Biochemist: The target is the ribosomal subunit interface protein from Pseudomonadota.

Target sequence: MQIQLNTDRNIHGDDRMAEIARGIVTAGLGSLAGRLTRVEVHLQDVNGHKGGPDDIRCAMEARPEGLQPLSVTETAASVEAALKGATAKLRRVLESTFGKHDTRHPH

Starting binder: PPKLSDDELVDLMAKYSREFSDAEDEESKIKVYKRVKREVPDSIYKQFMDLGRKIAREAEKYEEKYGQDAILALILAFRLEKYDRLLQ

The two are predicted to dock like this:
């Protein structure tokens, strides 16, 4: 599973940030990570310098093998919280998607 | 210049967002960006950016109405802003 990190100008998106994002996403997806070819992660500081309770948005796009990409978004007070929240949403969407494909209804 | 509805904008933005998704590397993504800049009139491009900001502020509302397409439209606006900065 390849992880691509994209940040806006207000978030420093260096190799350390990419490593942190990889760790959070991999841990949050567990065994589902093996069914994905790519996860694109987009981090944005929604309020910039204005401040606020939910300043960071994480949008994720996952590409399952042989399926259409799936996307989620989460807003939180920190990069780590936004990554964890978005990963949890992504896991739920993937479980629902794979549950549909695992259903046996021969016709 | 024509003003598109939210329905029309979300549909068109989601289609371009999927083209970015199909581009696997940075060079291929830049080609998609350049095609968007050629194909989309400046007034419509501005409407993409304006709707992207609205979705950013009201994500639950747009996701309820448009599902995944709302998130794809948001990602498109983010990608366009990135390449506007990098290539201008």
């Amino acid at each position: 599973m390849q992880i691509q990190l994209n940040t806006d100008r207000n978030i420093h998106g260096d190799d350390r940030m990419a490593e942190i994002a990889r760790g959070i996403v991999t841990a949050g997806l567990g065994s589902l990570a093996g069914r994905l070819t790519r996860v694109e992660v987009h981090l944005q500081d929604v309020n910039g310098h204005k401040g606020g309770p939910d300043d960071i948005r994480c949008a994720m796009e996952a590409r399952p093998e042989g399926l259409q990409p799936l996307s989620v978004t989460e807003t939180a007070a920190s990069v780590e919280a936004a990554l964890k929240g978005a990963t949890a949403k992504l896991r739920r969407v993937l479980e629902s998607t794979f549950g549909k494909h695992d259903t046996r209804h021969p016709h | 210049p024509p003003k598109l509805s939210d329905d029309e904008l979300v549909d068109l933005m989601a289609k371009y967002s999927r083209e970015f998704s199909d581009a696997e590397d940075e060079e291929s993504k830049i080609k998609v960006y350049k095609r968007v800049k050629r194909e989309v009139p400046d007034s419509i491009y501005k409407q993409f950016m304006d709707l992207g900001r609205k979705i950013a502020r009201e994500a639950e509302k747009y996701e309820e109405k448009y599902g995944q397409d709302a998130i794809l439209a948001l990602i498109l606006a983010f990608r366009l802003e990135k390449y506007d900065r990098l290539l201008q």

Structural biologist: Every structure and binding outcome here is predicted by computation, and none is measured.

Biochemist: What does Ala59Asn, in the binder's fourth helix, do?

Structural biologist: It scores level with the starting design, which remains our reference for comparison. The alanine only grazes the target's Thr73, while asparagine rests against the target's Arg57, with no evident benefit.

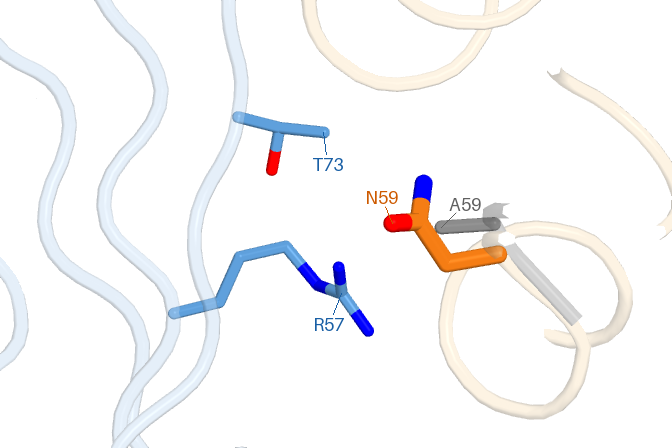
Binder substitution Ala59Asn, with the old side chain gray, the new one orange, and target residues Arg57 and Thr73 blue. Dashes in these pictures mark polar contacts in a single prediction; the discussion ignores those that don't recur across predictions.

Biochemist: And Ile75Ser, in the fifth helix?

Structural biologist: That variant is predicted to bind worse. Isoleucine lies against His42 and Ala59 on the target's strands, whereas the serine variant cannot be placed reliably. A small polar side chain probably leaves this patch uncovered, though that is hard to confirm from so uncertain a structure.

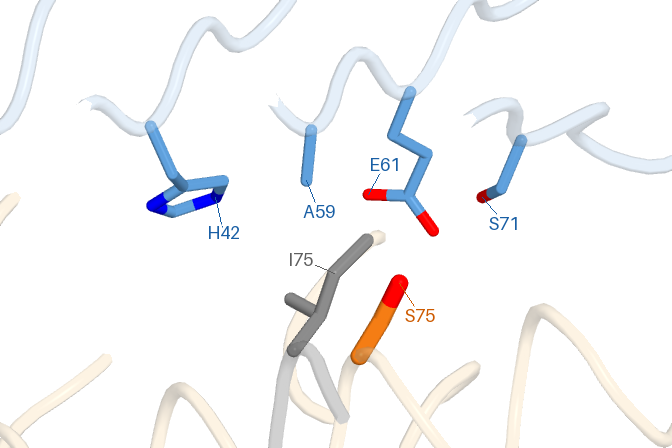
Ile75Ser with target residues His42, Ala59, Glu61 and Ser71.

Biochemist: How does Arg79Lys fare, a turn further along?

Structural biologist: Predicted binding is essentially unchanged. Lysine keeps arginine's salt bridges to the target's Glu40 and Glu61 and adds contact with its His42, while the binder's Ile75 now meets Glu61. The two positive side chains appear interchangeable, and arginine stays.

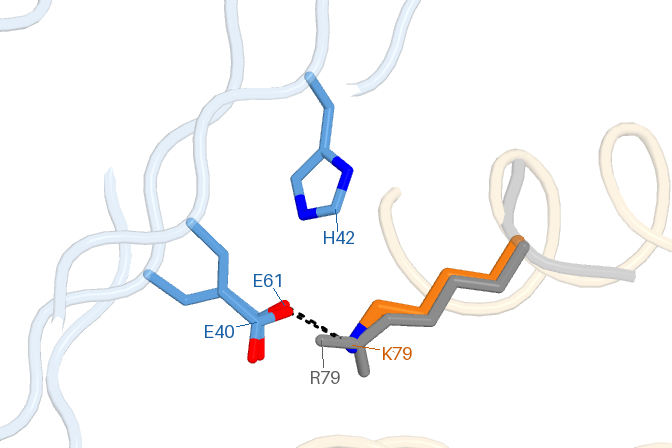
Arg79Lys with target residues Glu40, His42 and Glu61.

Biochemist: What about Phe78Asn, next door?

Structural biologist: The modelled interaction gets stronger, and this becomes the reference. Phenylalanine spreads over the target's Asn6, Thr7, Asp8, His42, Leu43 and Gln44. Asparagine covers less, touching His42 and Gln44, but makes a hydrogen bond to Gln44 and a backbone hydrogen bond with Asn6. This largely polar patch may prefer an amide to an aromatic ring.

Elsewhere, the binder's Ala23 gains a backbone hydrogen bond with target Arg38, and its Lys29 bonds to target Gln4, while its Lys82 lets go of Asn6.

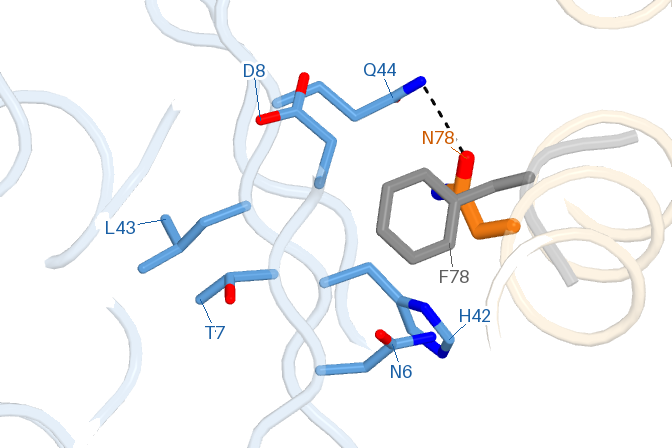
Phe78Asn with target residues Asn6, Thr7, Asp8, His42, Leu43 and Gln44.

Biochemist: What happens with Lys29Thr, in the second helix?

Structural biologist: It scores below the reference. Lysine forms a salt bridge with the target's Glu40 and a hydrogen bond with its Gln4, while the shorter, neutral threonine makes no lasting contact. Those bonds apparently outweigh any repulsion between lysine and the target's nearby Arg38.

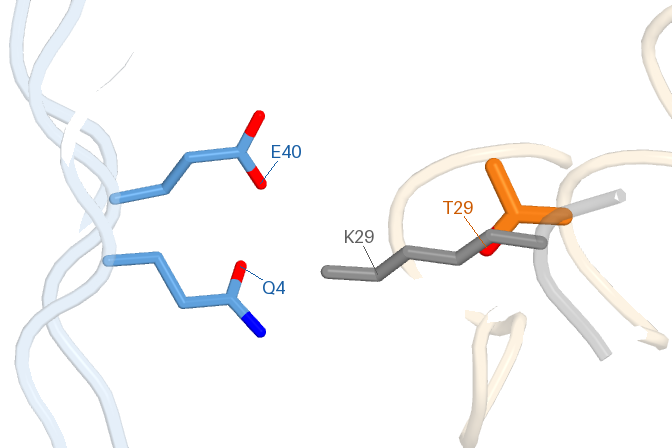
Lys29Thr with target residues Gln4 and Glu40.

Biochemist: And Ala56Leu, in the third helix?

Structural biologist: This is a better predicted binder and takes over as the reference, keeping Asn78. Alanine offers only a backbone hydrogen bond with the target's Arg57. Leucine retains it and settles against the target's Gln44, Val46 and Arg57, probably burying valine and the hydrocarbon parts of the longer side chains.

Other hydrogen bonds shift too: binder Ser21 gains one to target Arg63, the backbone at binder Glu24 to target Gln4, and binder Glu63 to target Thr73. The binder's Lys29 loses Gln4, and its Asn78 loses the Asn6 bond and its packing against His42.

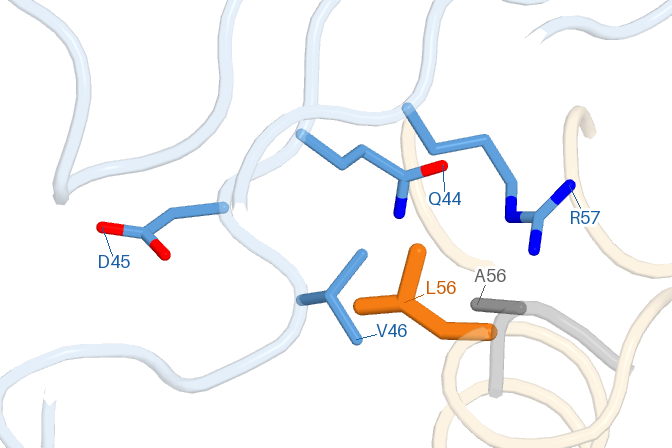
Ala56Leu with target residues Gln44, Asp45, Val46 and Arg57.

Biochemist: What comes of Ala23Met, in a binder loop?

Structural biologist: The prediction hardly moves, so alanine stays. Either residue only brushes the target's Arg38. The binder's Lys29 regains its hydrogen bond to target Gln4, while its Ser21 loses one to target Arg63.

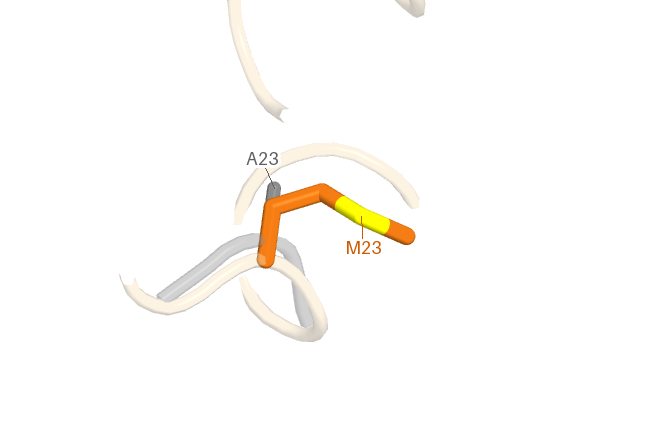
Ala23Met, with no target residue close enough to draw.

Biochemist: How about Glu63Gln, in the binder's fourth helix?

Structural biologist: It ties with the reference and is not kept. Both side chains hydrogen-bond to the target's Thr73, suggesting that the negative charge is dispensable.

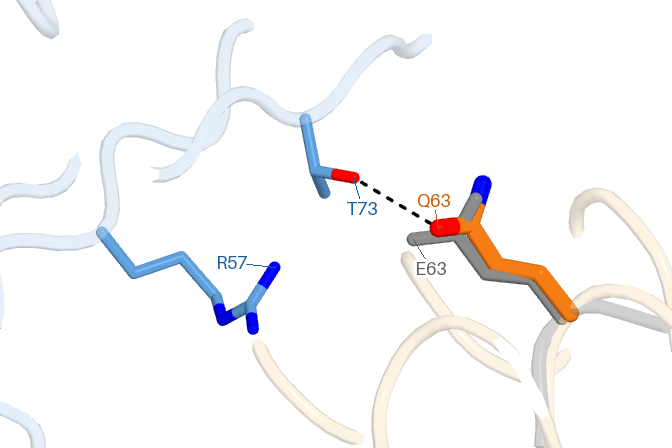
Glu63Gln with target residues Arg57 and Thr73.

Biochemist: And Ile71Tyr, in the fifth helix?

Structural biologist: Predicted binding is far worse. Isoleucine nestles against the target's strand at Ser71, Val72 and Thr73, and tyrosine loses Val72. The binder's Ala59 also parts from target Arg57, and its Glu63 from Thr73. The large, rigid ring may prop the neighbouring helix away from the target.

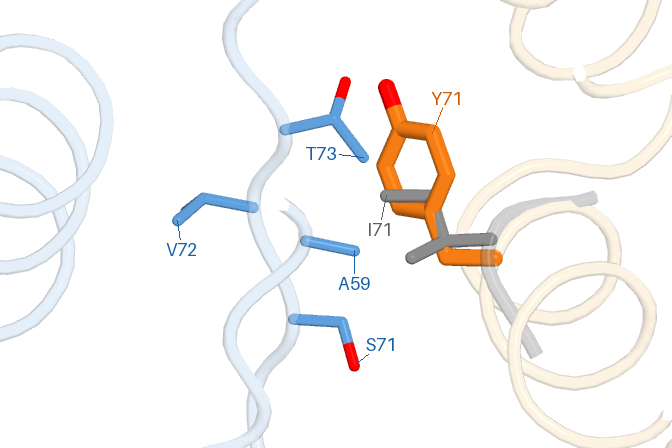
Ile71Tyr with target residues Ala59, Ser71, Val72 and Thr73.

Biochemist: What does Ala59Val do in the binder's fourth helix?

Structural biologist: It scores about the same, so alanine remains. In this reference alanine already touches the target's Arg57, and valine does likewise, though the binder's Glu63 loses its bond to target Thr73. As with asparagine, modest extra bulk seems tolerated but unrewarded.

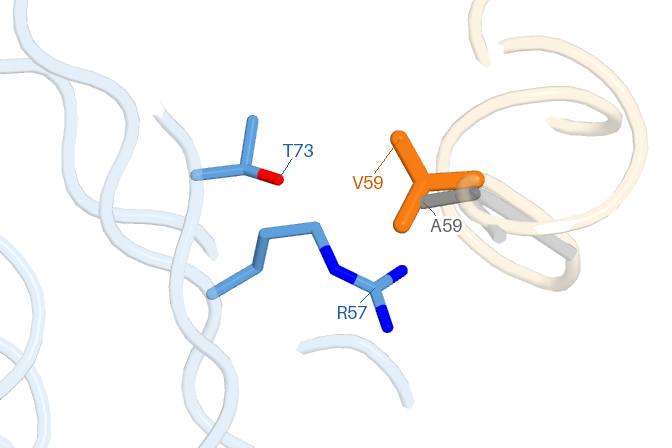
Ala59Val with target residues Arg57 and Thr73.

Biochemist: And Lys54Arg, in the third helix?

Structural biologist: The modelled interaction is no stronger or weaker. Neither side chain engages the target consistently, and the charge is conserved. Lysine stays.

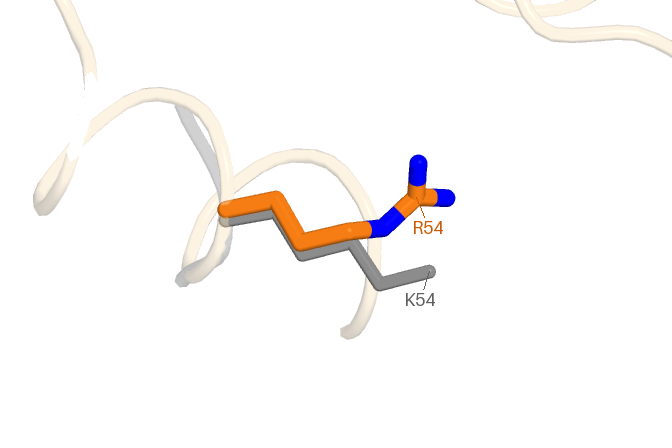
Lys54Arg, with no target residue close enough to draw.

Biochemist: How does Lys82Glu turn out, in the fifth helix?

Structural biologist: It is a poorer predicted binder. Lysine, which in this reference again hydrogen-bonds to the target's Asn6, gives way to a glutamate that does the same, so the contacts don't explain the drop. A negative charge might be unwelcome on a surface carrying the target's Asp8 and Glu40.

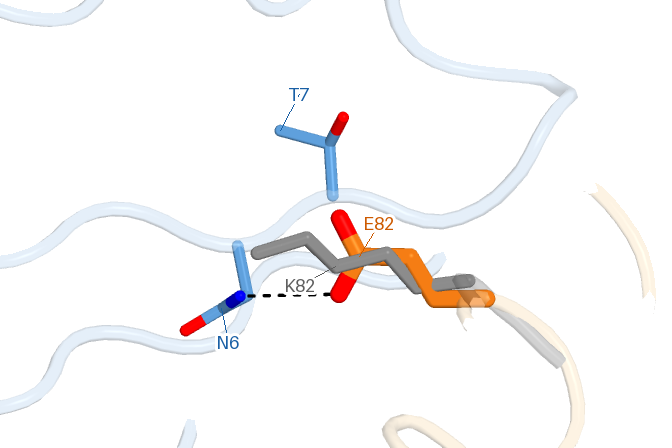
Lys82Glu with target residues Asn6 and Thr7.

Biochemist: What about Ala23Val, back in the loop?

Structural biologist: Predicted binding stays about where it is, and the reference stands. Valine, like alanine, just skims the target's Arg38. The binder's Ser21 loses a hydrogen bond to target Arg63 without apparent cost.

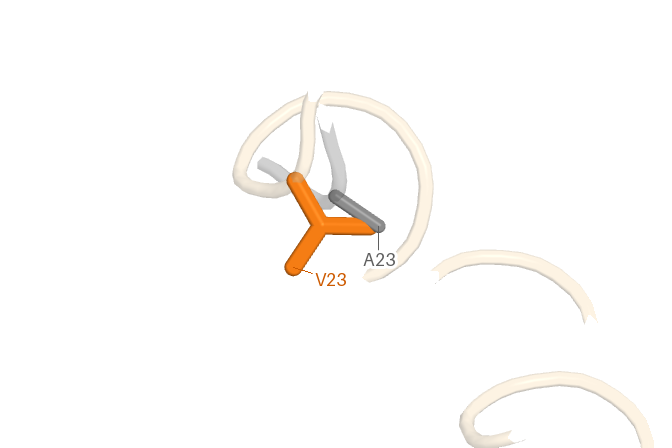
Ala23Val, with no target residue close enough to draw.

Biochemist: And Leu56Met, in the third helix?

Structural biologist: The modelled interaction weakens. Methionine keeps the backbone hydrogen bond and the contacts with target Gln44 and Val46, but no longer lies against target Arg57. The binder's Ala59 loses that arginine too, and its Glu63 touches target Thr73 without hydrogen bonding. An unbranched, flexible chain may fill this site less snugly.

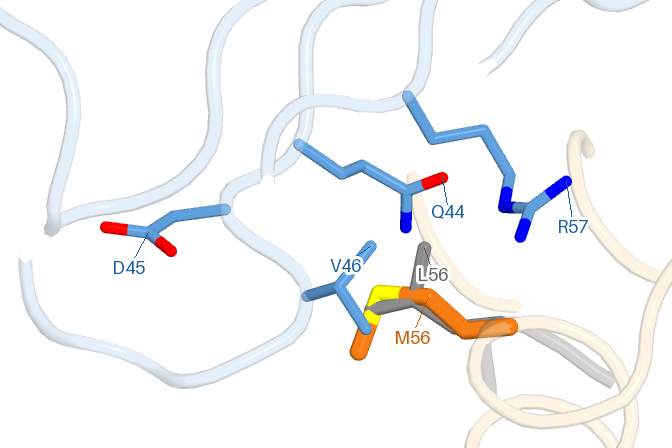
Leu56Met with target residues Gln44, Asp45, Val46 and Arg57.

Biochemist: What does Leu56Phe do at that position?

Structural biologist: It scores far below the reference, so leucine stays. Phenylalanine keeps all of leucine's contacts and adds the target's Asp45, yet binder Ala59 separates from target Arg57, and binder Glu63 loses its bond to target Thr73. The ring probably disturbs the surrounding fit. With alanine and methionine also behind leucine, shape seems to matter more than size alone.

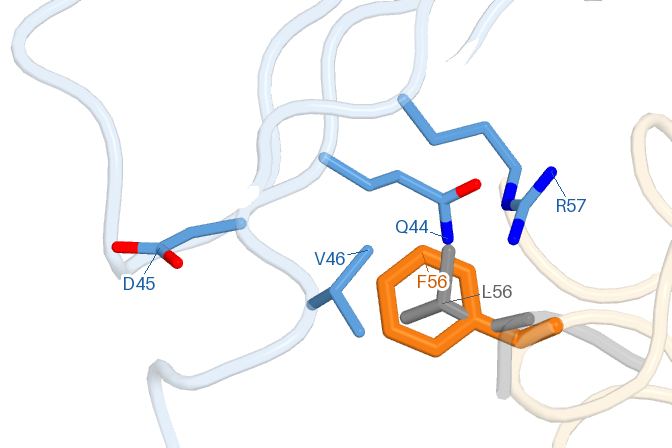
Leu56Phe with target residues Gln44, Asp45, Val46 and Arg57.

Biochemist: How does Arg79Met fare, in the fifth helix?

Structural biologist: It is predicted to bind better, and joins Leu56 and Asn78 in a new reference. By this stage arginine has a salt bridge to the target's Glu40 and leans on its His42. Methionine gives up the bridge and lies against both His42 and the target's Asn6. Burying a charge costs favorable contact with water, so a long neutral chain may suit this spot better. That would also fit lysine offering no gain earlier.

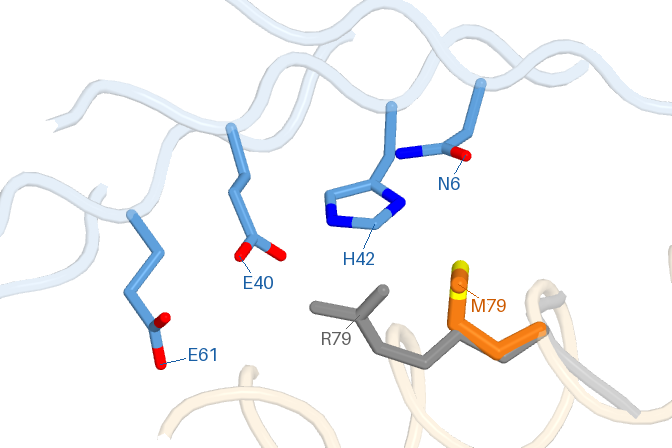
Arg79Met with target residues Asn6, Glu40, His42 and Glu61.

Biochemist: And Arg57Gln, in the binder's third helix?

Structural biologist: There is no real change in predicted binding, and arginine is retained. It makes only glancing contact with the target's Val46, and glutamine is similarly marginal against the target's Val46 and Lys50.

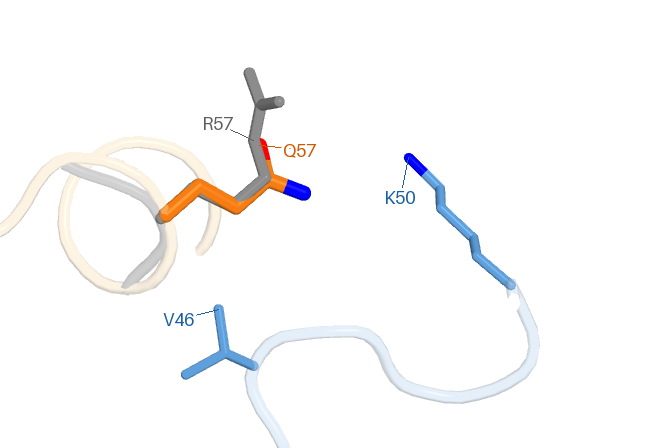
Binder Arg57Gln with target residues Val46 and Lys50.

Biochemist: What about Leu51Phe, in the same helix?

Structural biologist: That variant scores on a par with the reference, so leucine stays. Neither residue keeps a hold on the target, which probably leaves the ring nothing to add.

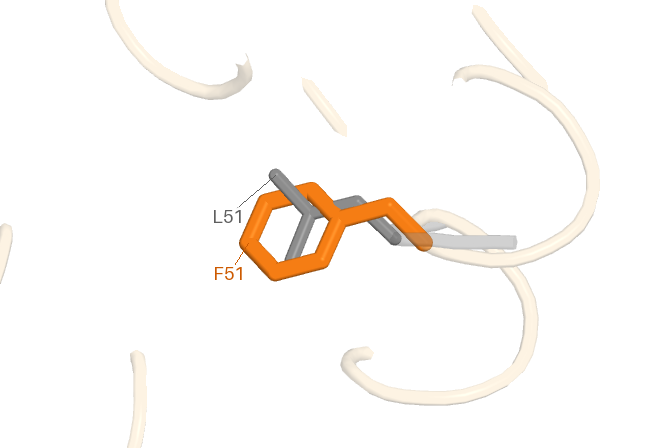
Leu51Phe, with no target residue close enough to draw.

Biochemist: And the loop substitution Ala23Met, on the present reference?

Structural biologist: Again it is neither a better nor a poorer predicted binder, and alanine remains. Both residues only graze the target's Arg38 and Glu40.

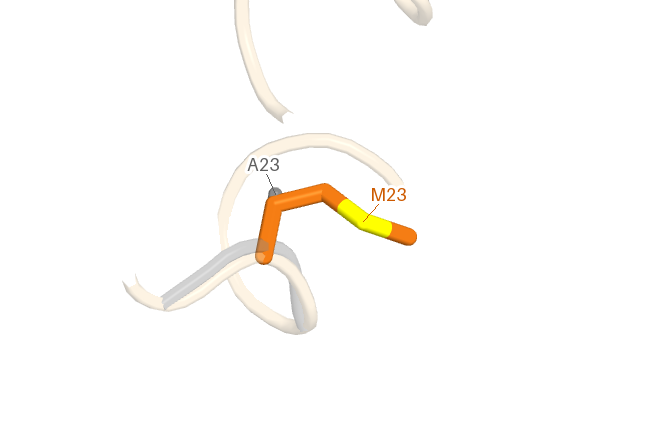
Ala23Met in this background, with no target residue close enough to draw.

Biochemist: Which design comes out best overall?

Structural biologist: The one carrying Ala56Leu, Phe78Asn and Arg79Met. It is predicted to bind far better than the start, and its interface is modelled with confidence.

Final binder: PPKLSDDELVDLMAKYSREFSDAEDEESKIKVYKRVKREVPDSIYKQFMDLGRKILREAEKYEEKYGQDAILALILANMLEKYDRLLQ

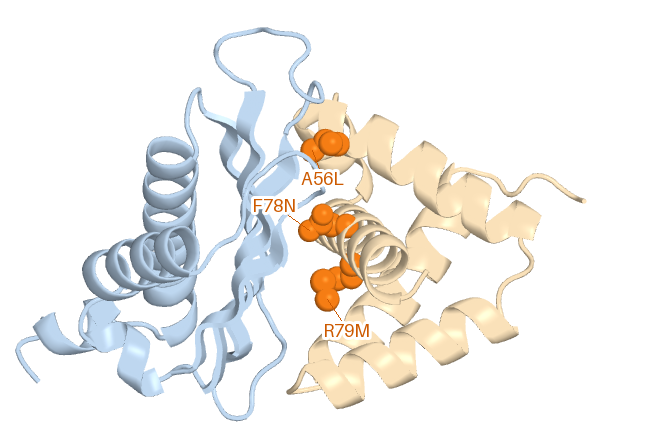
The final complex, with the target pale blue, the binder pale orange and the side chains that differ from the start as orange spheres.

Biochemist: So what does this target want from a binder?

Structural biologist: The predictions favor well-fitted aliphatic side chains across its strands. The binder's Ile71 covers target Ser71, Val72 and Thr73, its Ile75 covers target His42 and Ala59, and its Leu56 covers target Gln44, Val46 and Arg57. Its long, neutral Met79 suits target Asn6 and His42.

Beside these, they favor a small amide at binder position 78, which in the final model hydrogen-bonds to target His42 and rests against Gln44. They also favor lysine at 29, pairing with target Glu40, and at 82, bonding to target Asn6. The binder's Ser21 and Asp22 hold target Arg63, and its Gln68 bonds to the backbone of target Ser71, though no variant tests them. Binder positions 23, 51, 54, 57, 59 and 63 seem indifferent to the substitutions tried.

For predicted binding, the things to avoid are tyrosine at 71, phenylalanine at 56 or 78, methionine at 56, serine at 75, threonine at 29 and glutamate at 82. Matching the local shape and polarity appears to count for more than touching additional target residues.